# Reading an antibody interface on a universal stress protein

The surface this antibody covers is largely helical, with a short loop alongside. Leucines and aromatic rings lie among acidic side chains, and a second loop runs past one edge. It belongs to a universal stress protein from Methanobacteriales, and the sequence may represent just one domain.

Target: MILYKKILLPTDGSEYSEKAGEYAIWIADKSLSQIIVLNVVDTSYLRSLPQRDLELSLENEFQEEGNAAVQKFSQTLEKSQCEGKCSIPMVSMIKKGKPAQEIVKTIEEEGIDLVVIGASGKHGFNRLYPGSVTESVVRLASCPVLVVK

Starting Fv: VH: DVQLQESGPSLVKPSQTLSLTCSVTGDSVTSRLWSWIRKFPGNRLEYMGYVASSGNTYYNPSLKSRISITRDTSKNQYYLDLNSVTTEDTATYYCANLLGRYWGQGTLVTVSA VL: DIVLTQSPATLSVTPGNSVSLSCRASQSVSKNLHWYQQKSHESPRLLIKYATTLVSGIPSRFSGSGSGTDFTLSINSVETEDFGMYFCQQFSSFPLTFGGGTKLEIK

All structures and verdicts on binding here come from computation, with no laboratory measurement behind them. Numbering runs sequentially along each chain, without an antibody scheme. Binder residues are marked VH or VL, and unmarked residues belong to the target. Each variant is built on and compared with the incumbent, the best design so far.

## CDR-H3 and CDR-L1

VH Leu99→Thr is predicted to be neutral. Threonine keeps leucine's contacts with Leu58 and Glu61 and adds a hydrogen bond to Glu61, as does VH Asn97. Meanwhile, VH Leu98 reaches Leu58 and VL Tyr50 loses it. The gains and losses may cancel, and the incumbent stays.

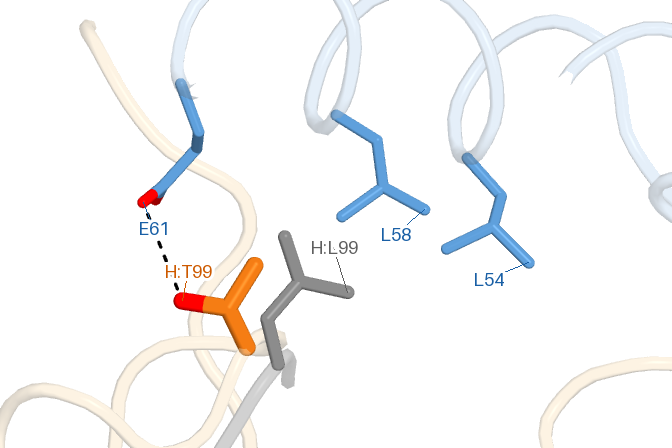
VH Leu99→Thr with Leu54, Leu58 and Glu61, showing the old side chain in gray, the new one in orange and target residues in blue. Dashes in these pictures mark polar contacts in a single prediction; the discussion ignores those that don't recur across predictions.

VL Ser30→Met leaves predicted affinity about the same. Both side chains only graze Ser48, so methionine's extra length finds no new partner.

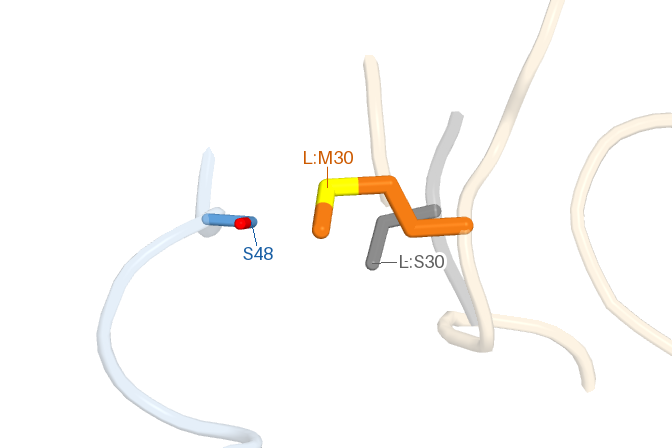
VL Ser30→Met beside Ser48.

## CDR-L2 and the face around Tyr45

VL Thr53→Leu is expected to enhance affinity. Threonine hydrogen-bonds to His123, whereas leucine rests against both His123 and Tyr45, and neighboring VL Leu54 gains a backbone hydrogen bond with Lys122. Covering the tyrosine ring with a hydrophobic side chain plausibly outweighs the losses, which include the VH Leu33 contact with Ser57 and the VH Ser54 bond to Asp53. This variant becomes the incumbent.

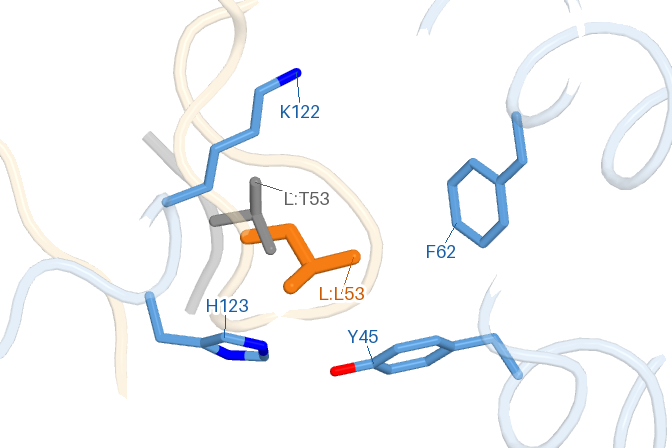
VL Thr53→Leu among Tyr45, Phe62, Lys122 and His123.

VL Tyr50→Phe is predicted to be beneficial and is carried forward. In the incumbent, tyrosine contacts Tyr45 and Leu58; phenylalanine keeps these and also meets Leu49 and Phe62. A hydroxyl is costly to bury without a hydrogen-bonding partner, so removing it probably lets the ring settle into this nonpolar patch.

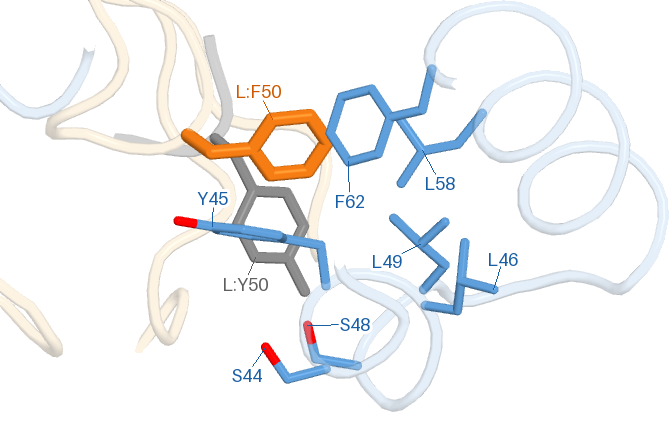
VL Tyr50→Phe with surrounding residues including Tyr45, Leu49, Leu58 and Phe62.

## Beside Ser48, Lys122 and Asp53

For VL Ser30→Gly, the prediction is neutral. The glancing contact with Ser48 disappears at no apparent cost, suggesting that it contributes little.

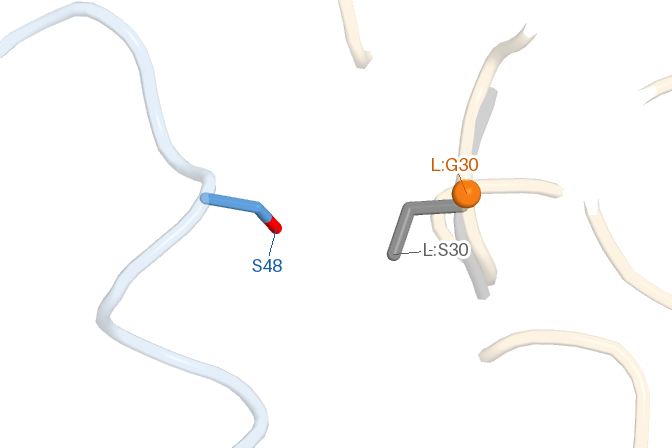
VL Ser30→Gly near Ser48.

VL Leu54→Gln is expected to make little difference to affinity. Glutamine has no lasting target contact, and the backbone bond to Lys122 is gone. That bond therefore seems unlikely to explain the earlier benefit of VL Leu53.

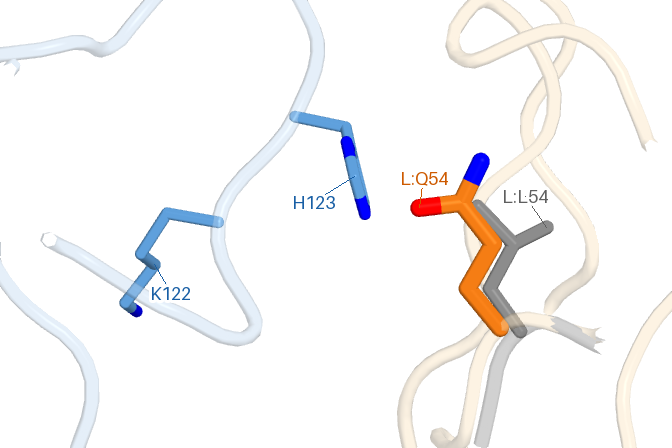
VL Leu54→Gln alongside Lys122 and His123.

VH Leu33→Ile is predicted to be neutral. Leucine touches Asp53, while isoleucine extends to Leu54 and Ser57 as well, and VH Tyr50 picks up Leu54. These added contacts bring no clear advantage, so the incumbent is unchanged.

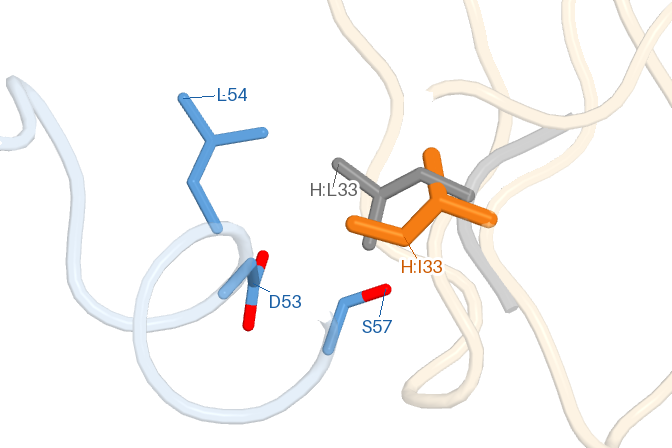
VH Leu33→Ile facing Asp53, Leu54 and Ser57.

## CDR-L2 and the His123 loop

VL Leu53→Phe is expected to reduce affinity and is dropped. The ring retains leucine's contacts with Tyr45 and His123 and adds Lys122, so the contacts alone do not explain the decline. A rigid, bulky ring may simply fit here less well than a branched aliphatic chain.

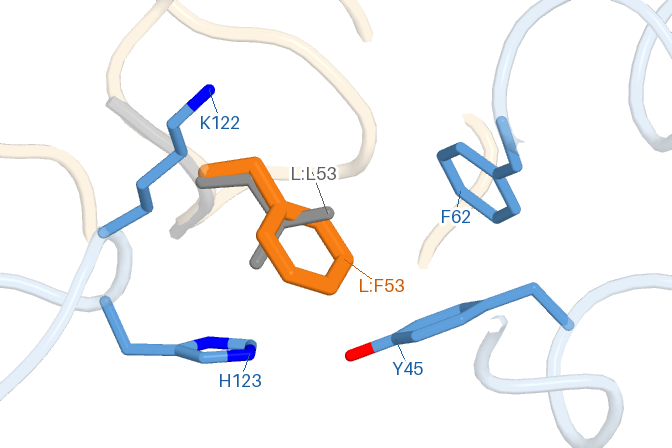
VL Leu53→Phe among Tyr45, Phe62, Lys122 and His123.

One position earlier, VL Thr52→Ile is predicted to be neutral. It trades a hydrogen bond to His123 for marginal contact with Tyr45 and Phe125. Isoleucine apparently covers too little of either ring here to gain an advantage.

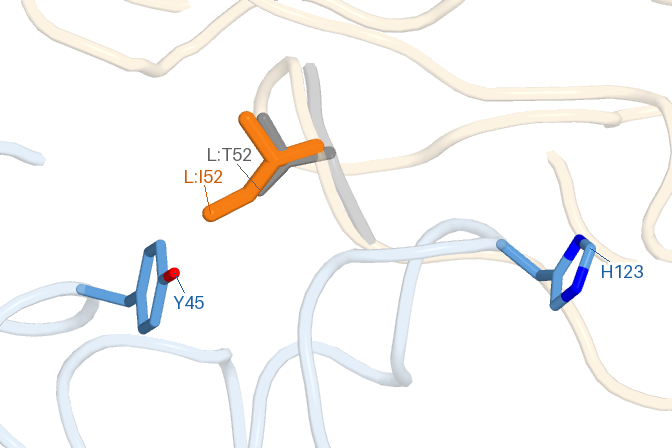
VL Thr52→Ile near Tyr45 and His123.

## Across both variable domains

Combining VH Leu33→Ile with VL Ser30→Gly leaves expected affinity essentially unchanged. Isoleucine again adds Leu54 and Ser57 to the Asp53 contact, and glycine again lets go of Ser48. The pair behaves as each mutation does alone.

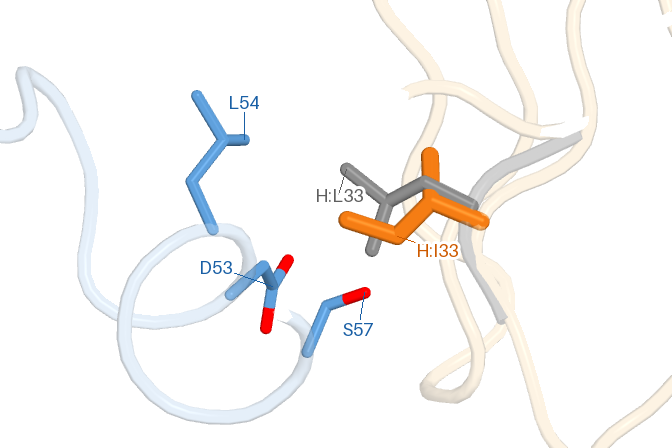
VH Leu33→Ile, from the double variant, with Asp53, Leu54 and Ser57.

The pairing of VH Asn56→Lys and VL Leu54→Lys is predicted to be neutral. The VH lysine loses asparagine's faint contact with Asp53 and forms no salt bridge, despite the complementary charge. The VL lysine preserves the bond to Lys122, which uses only backbone atoms.

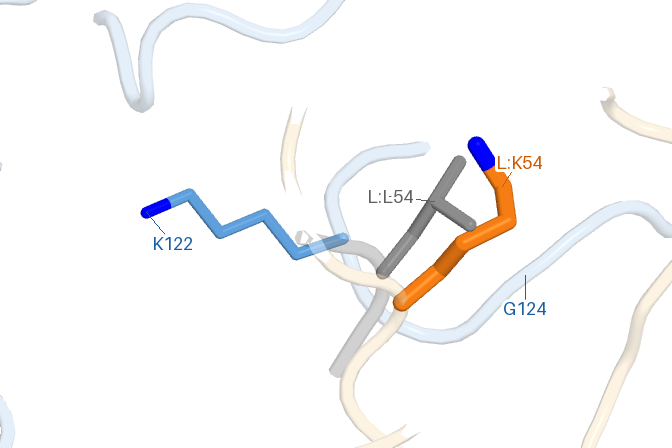
VL Leu54→Lys, from the double variant, beside Lys122 and Gly124.

Together, VH Arg101→Lys and VL Val55→Gln are expected to enhance affinity, and both enter the incumbent. Neither arginine nor lysine at VH 101 holds a target contact, and glutamine only brushes Glu65, which valine does not reach. Elsewhere, VH Leu33 regains Ser57, VH Tyr50 meets Leu54, and VH Ser54 recovers its hydrogen bond to Asp53. The effect may be an indirect adjustment in how VH sits, and neither mutation can be credited separately.

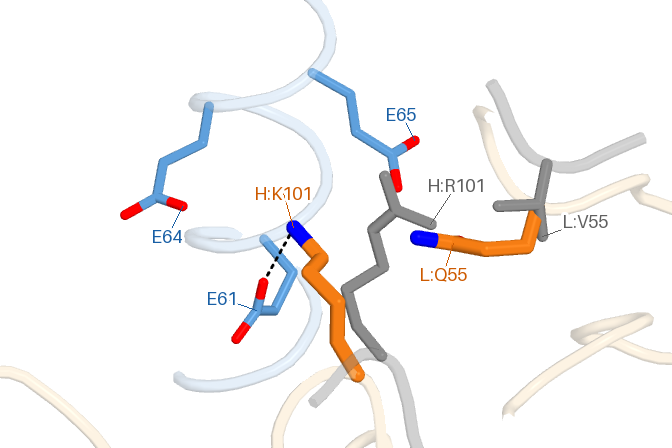
VH Arg101→Lys and VL Val55→Gln with Glu61, Glu64 and Glu65.

## In and around CDR-H1

VH Val29→Ile is predicted to be deleterious. Neither residue contacts the target, yet VH Tyr50 loses Leu54, VH Leu98 loses Leu58, and VH Asn56 loses its hydrogen bond to Asp53. The extra methylene may shift the internal packing that supports the binding loops, and the incumbent keeps valine.

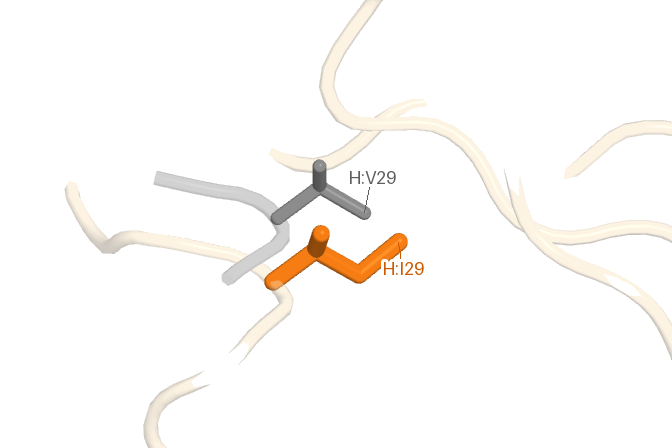
VH Val29→Ile, with no target residue close enough to draw.

With VH Ser31→Arg, the predicted effect is neutral. Serine has no stable partner, while arginine forms a salt bridge with Glu64. Such pairs can earn little when exposed, because both charges are already well solvated, which may be the case here.

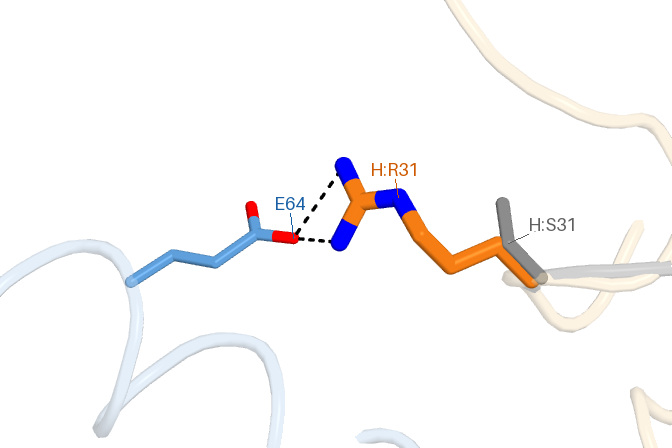
VH Ser31→Arg with Glu64.

## CDR-L2 and the heavy-chain loops

The reversion VL Leu53→Thr is expected to reduce affinity, so leucine stays. Its firm contact with Tyr45 gives way to threonine's light touch on Tyr45 and His123, and VL Phe94 loses Leu54. With threonine apparently too small and polar and phenylalanine perhaps too bulky, leucine is the best fit of those tried.

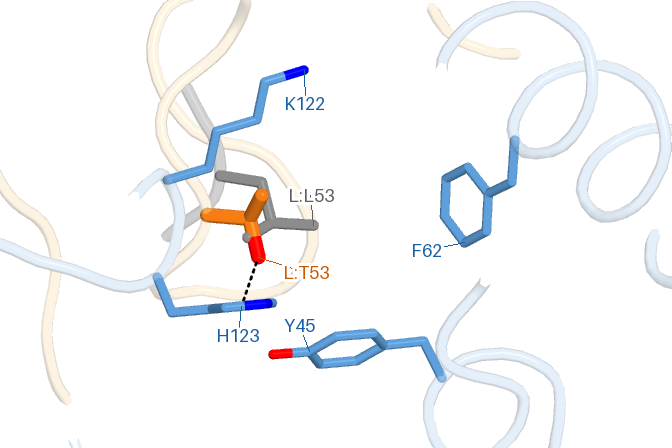
VL Leu53→Thr among Tyr45, Phe62, Lys122 and His123.

VH Gly100→Leu is predicted to be neutral. Neither residue engages the target, and the loss of the adjacent VH Leu99 contact with Glu61 carries no evident penalty.

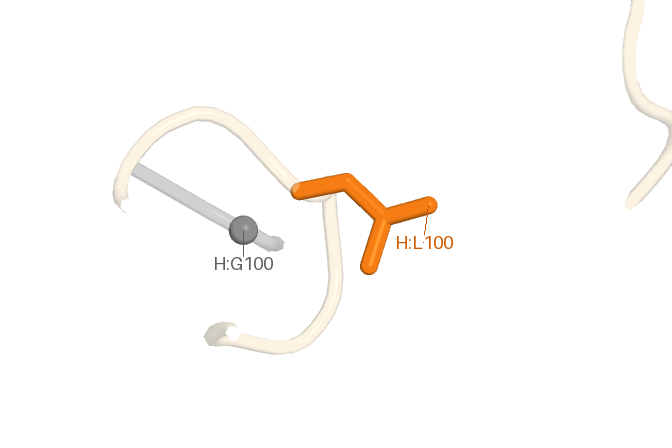
VH Gly100→Leu, with no target residue within drawing range.

VH Val29→Ile combined with VH Ser53→Pro is expected to leave affinity about level, and the incumbent stands. Neither position contacts the target before or after. Since the isoleucine alone is predicted to be deleterious, proline may compensate by constraining CDR-H2, though the contacts offer no explanation.

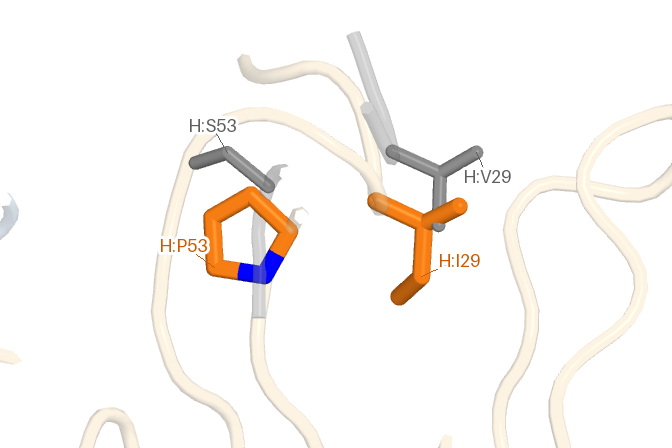
VH Val29→Ile and VH Ser53→Pro, with no target residue near enough to show.

## What this surface wants

The best design overall carries VL Thr53→Leu, VL Tyr50→Phe, VL Val55→Gln and VH Arg101→Lys. It is predicted to bind far better than the starting Fv, with moderate confidence in the modelled interface.

Final Fv: VH: DVQLQESGPSLVKPSQTLSLTCSVTGDSVTSRLWSWIRKFPGNRLEYMGYVASSGNTYYNPSLKSRISITRDTSKNQYYLDLNSVTTEDTATYYCANLLGKYWGQGTLVTVSA VL: DIVLTQSPATLSVTPGNSVSLSCRASQSVSKNLHWYQQKSHESPRLLIKFATLLQSGIPSRFSGSGSGTDFTLSINSVETEDFGMYFCQQFSSFPLTFGGGTKLEIK

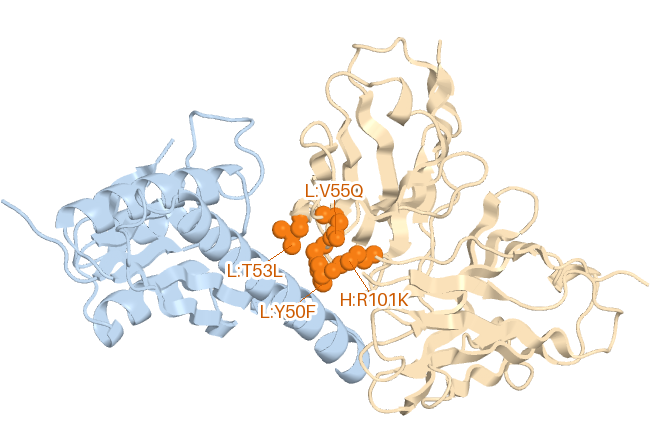
The final complex, with the target in pale blue, the binder in pale orange and side chains that differ from the start as orange spheres.

The predictions chiefly favor well-fitted nonpolar side chains on the patch formed by Tyr45, Leu58 and Phe62: phenylalanine at VL 50 and leucine at VL 53. VH Leu98, VH Leu99 and VL Phe94 extend that cover across Leu54 and Leu58, though VH 99 also accepts threonine. VH Lys101 and VL Gln55 are favored as a pair.

Polar partners surround this core in the final model. VH Ser54 and VH Asn56 hydrogen-bond to Asp53, VH Tyr50 to Gln51, VH Asn97 to Glu61, and VL Asn32 to Ser48. VH Arg32 forms salt bridges with Glu61 and Glu64, and VL Lys49 with Glu65. Most of these positions are never varied, so their individual value is uncertain.

The predictions argue against tyrosine at VL 50, threonine or phenylalanine at VL 53, and isoleucine at VH 29 on its own. They show little reward for the changes tried at VL 30, 52 and 54 or VH 31, 33 and 100. On this surface, they favor a close fit against the nonpolar patch over simply adding contacts.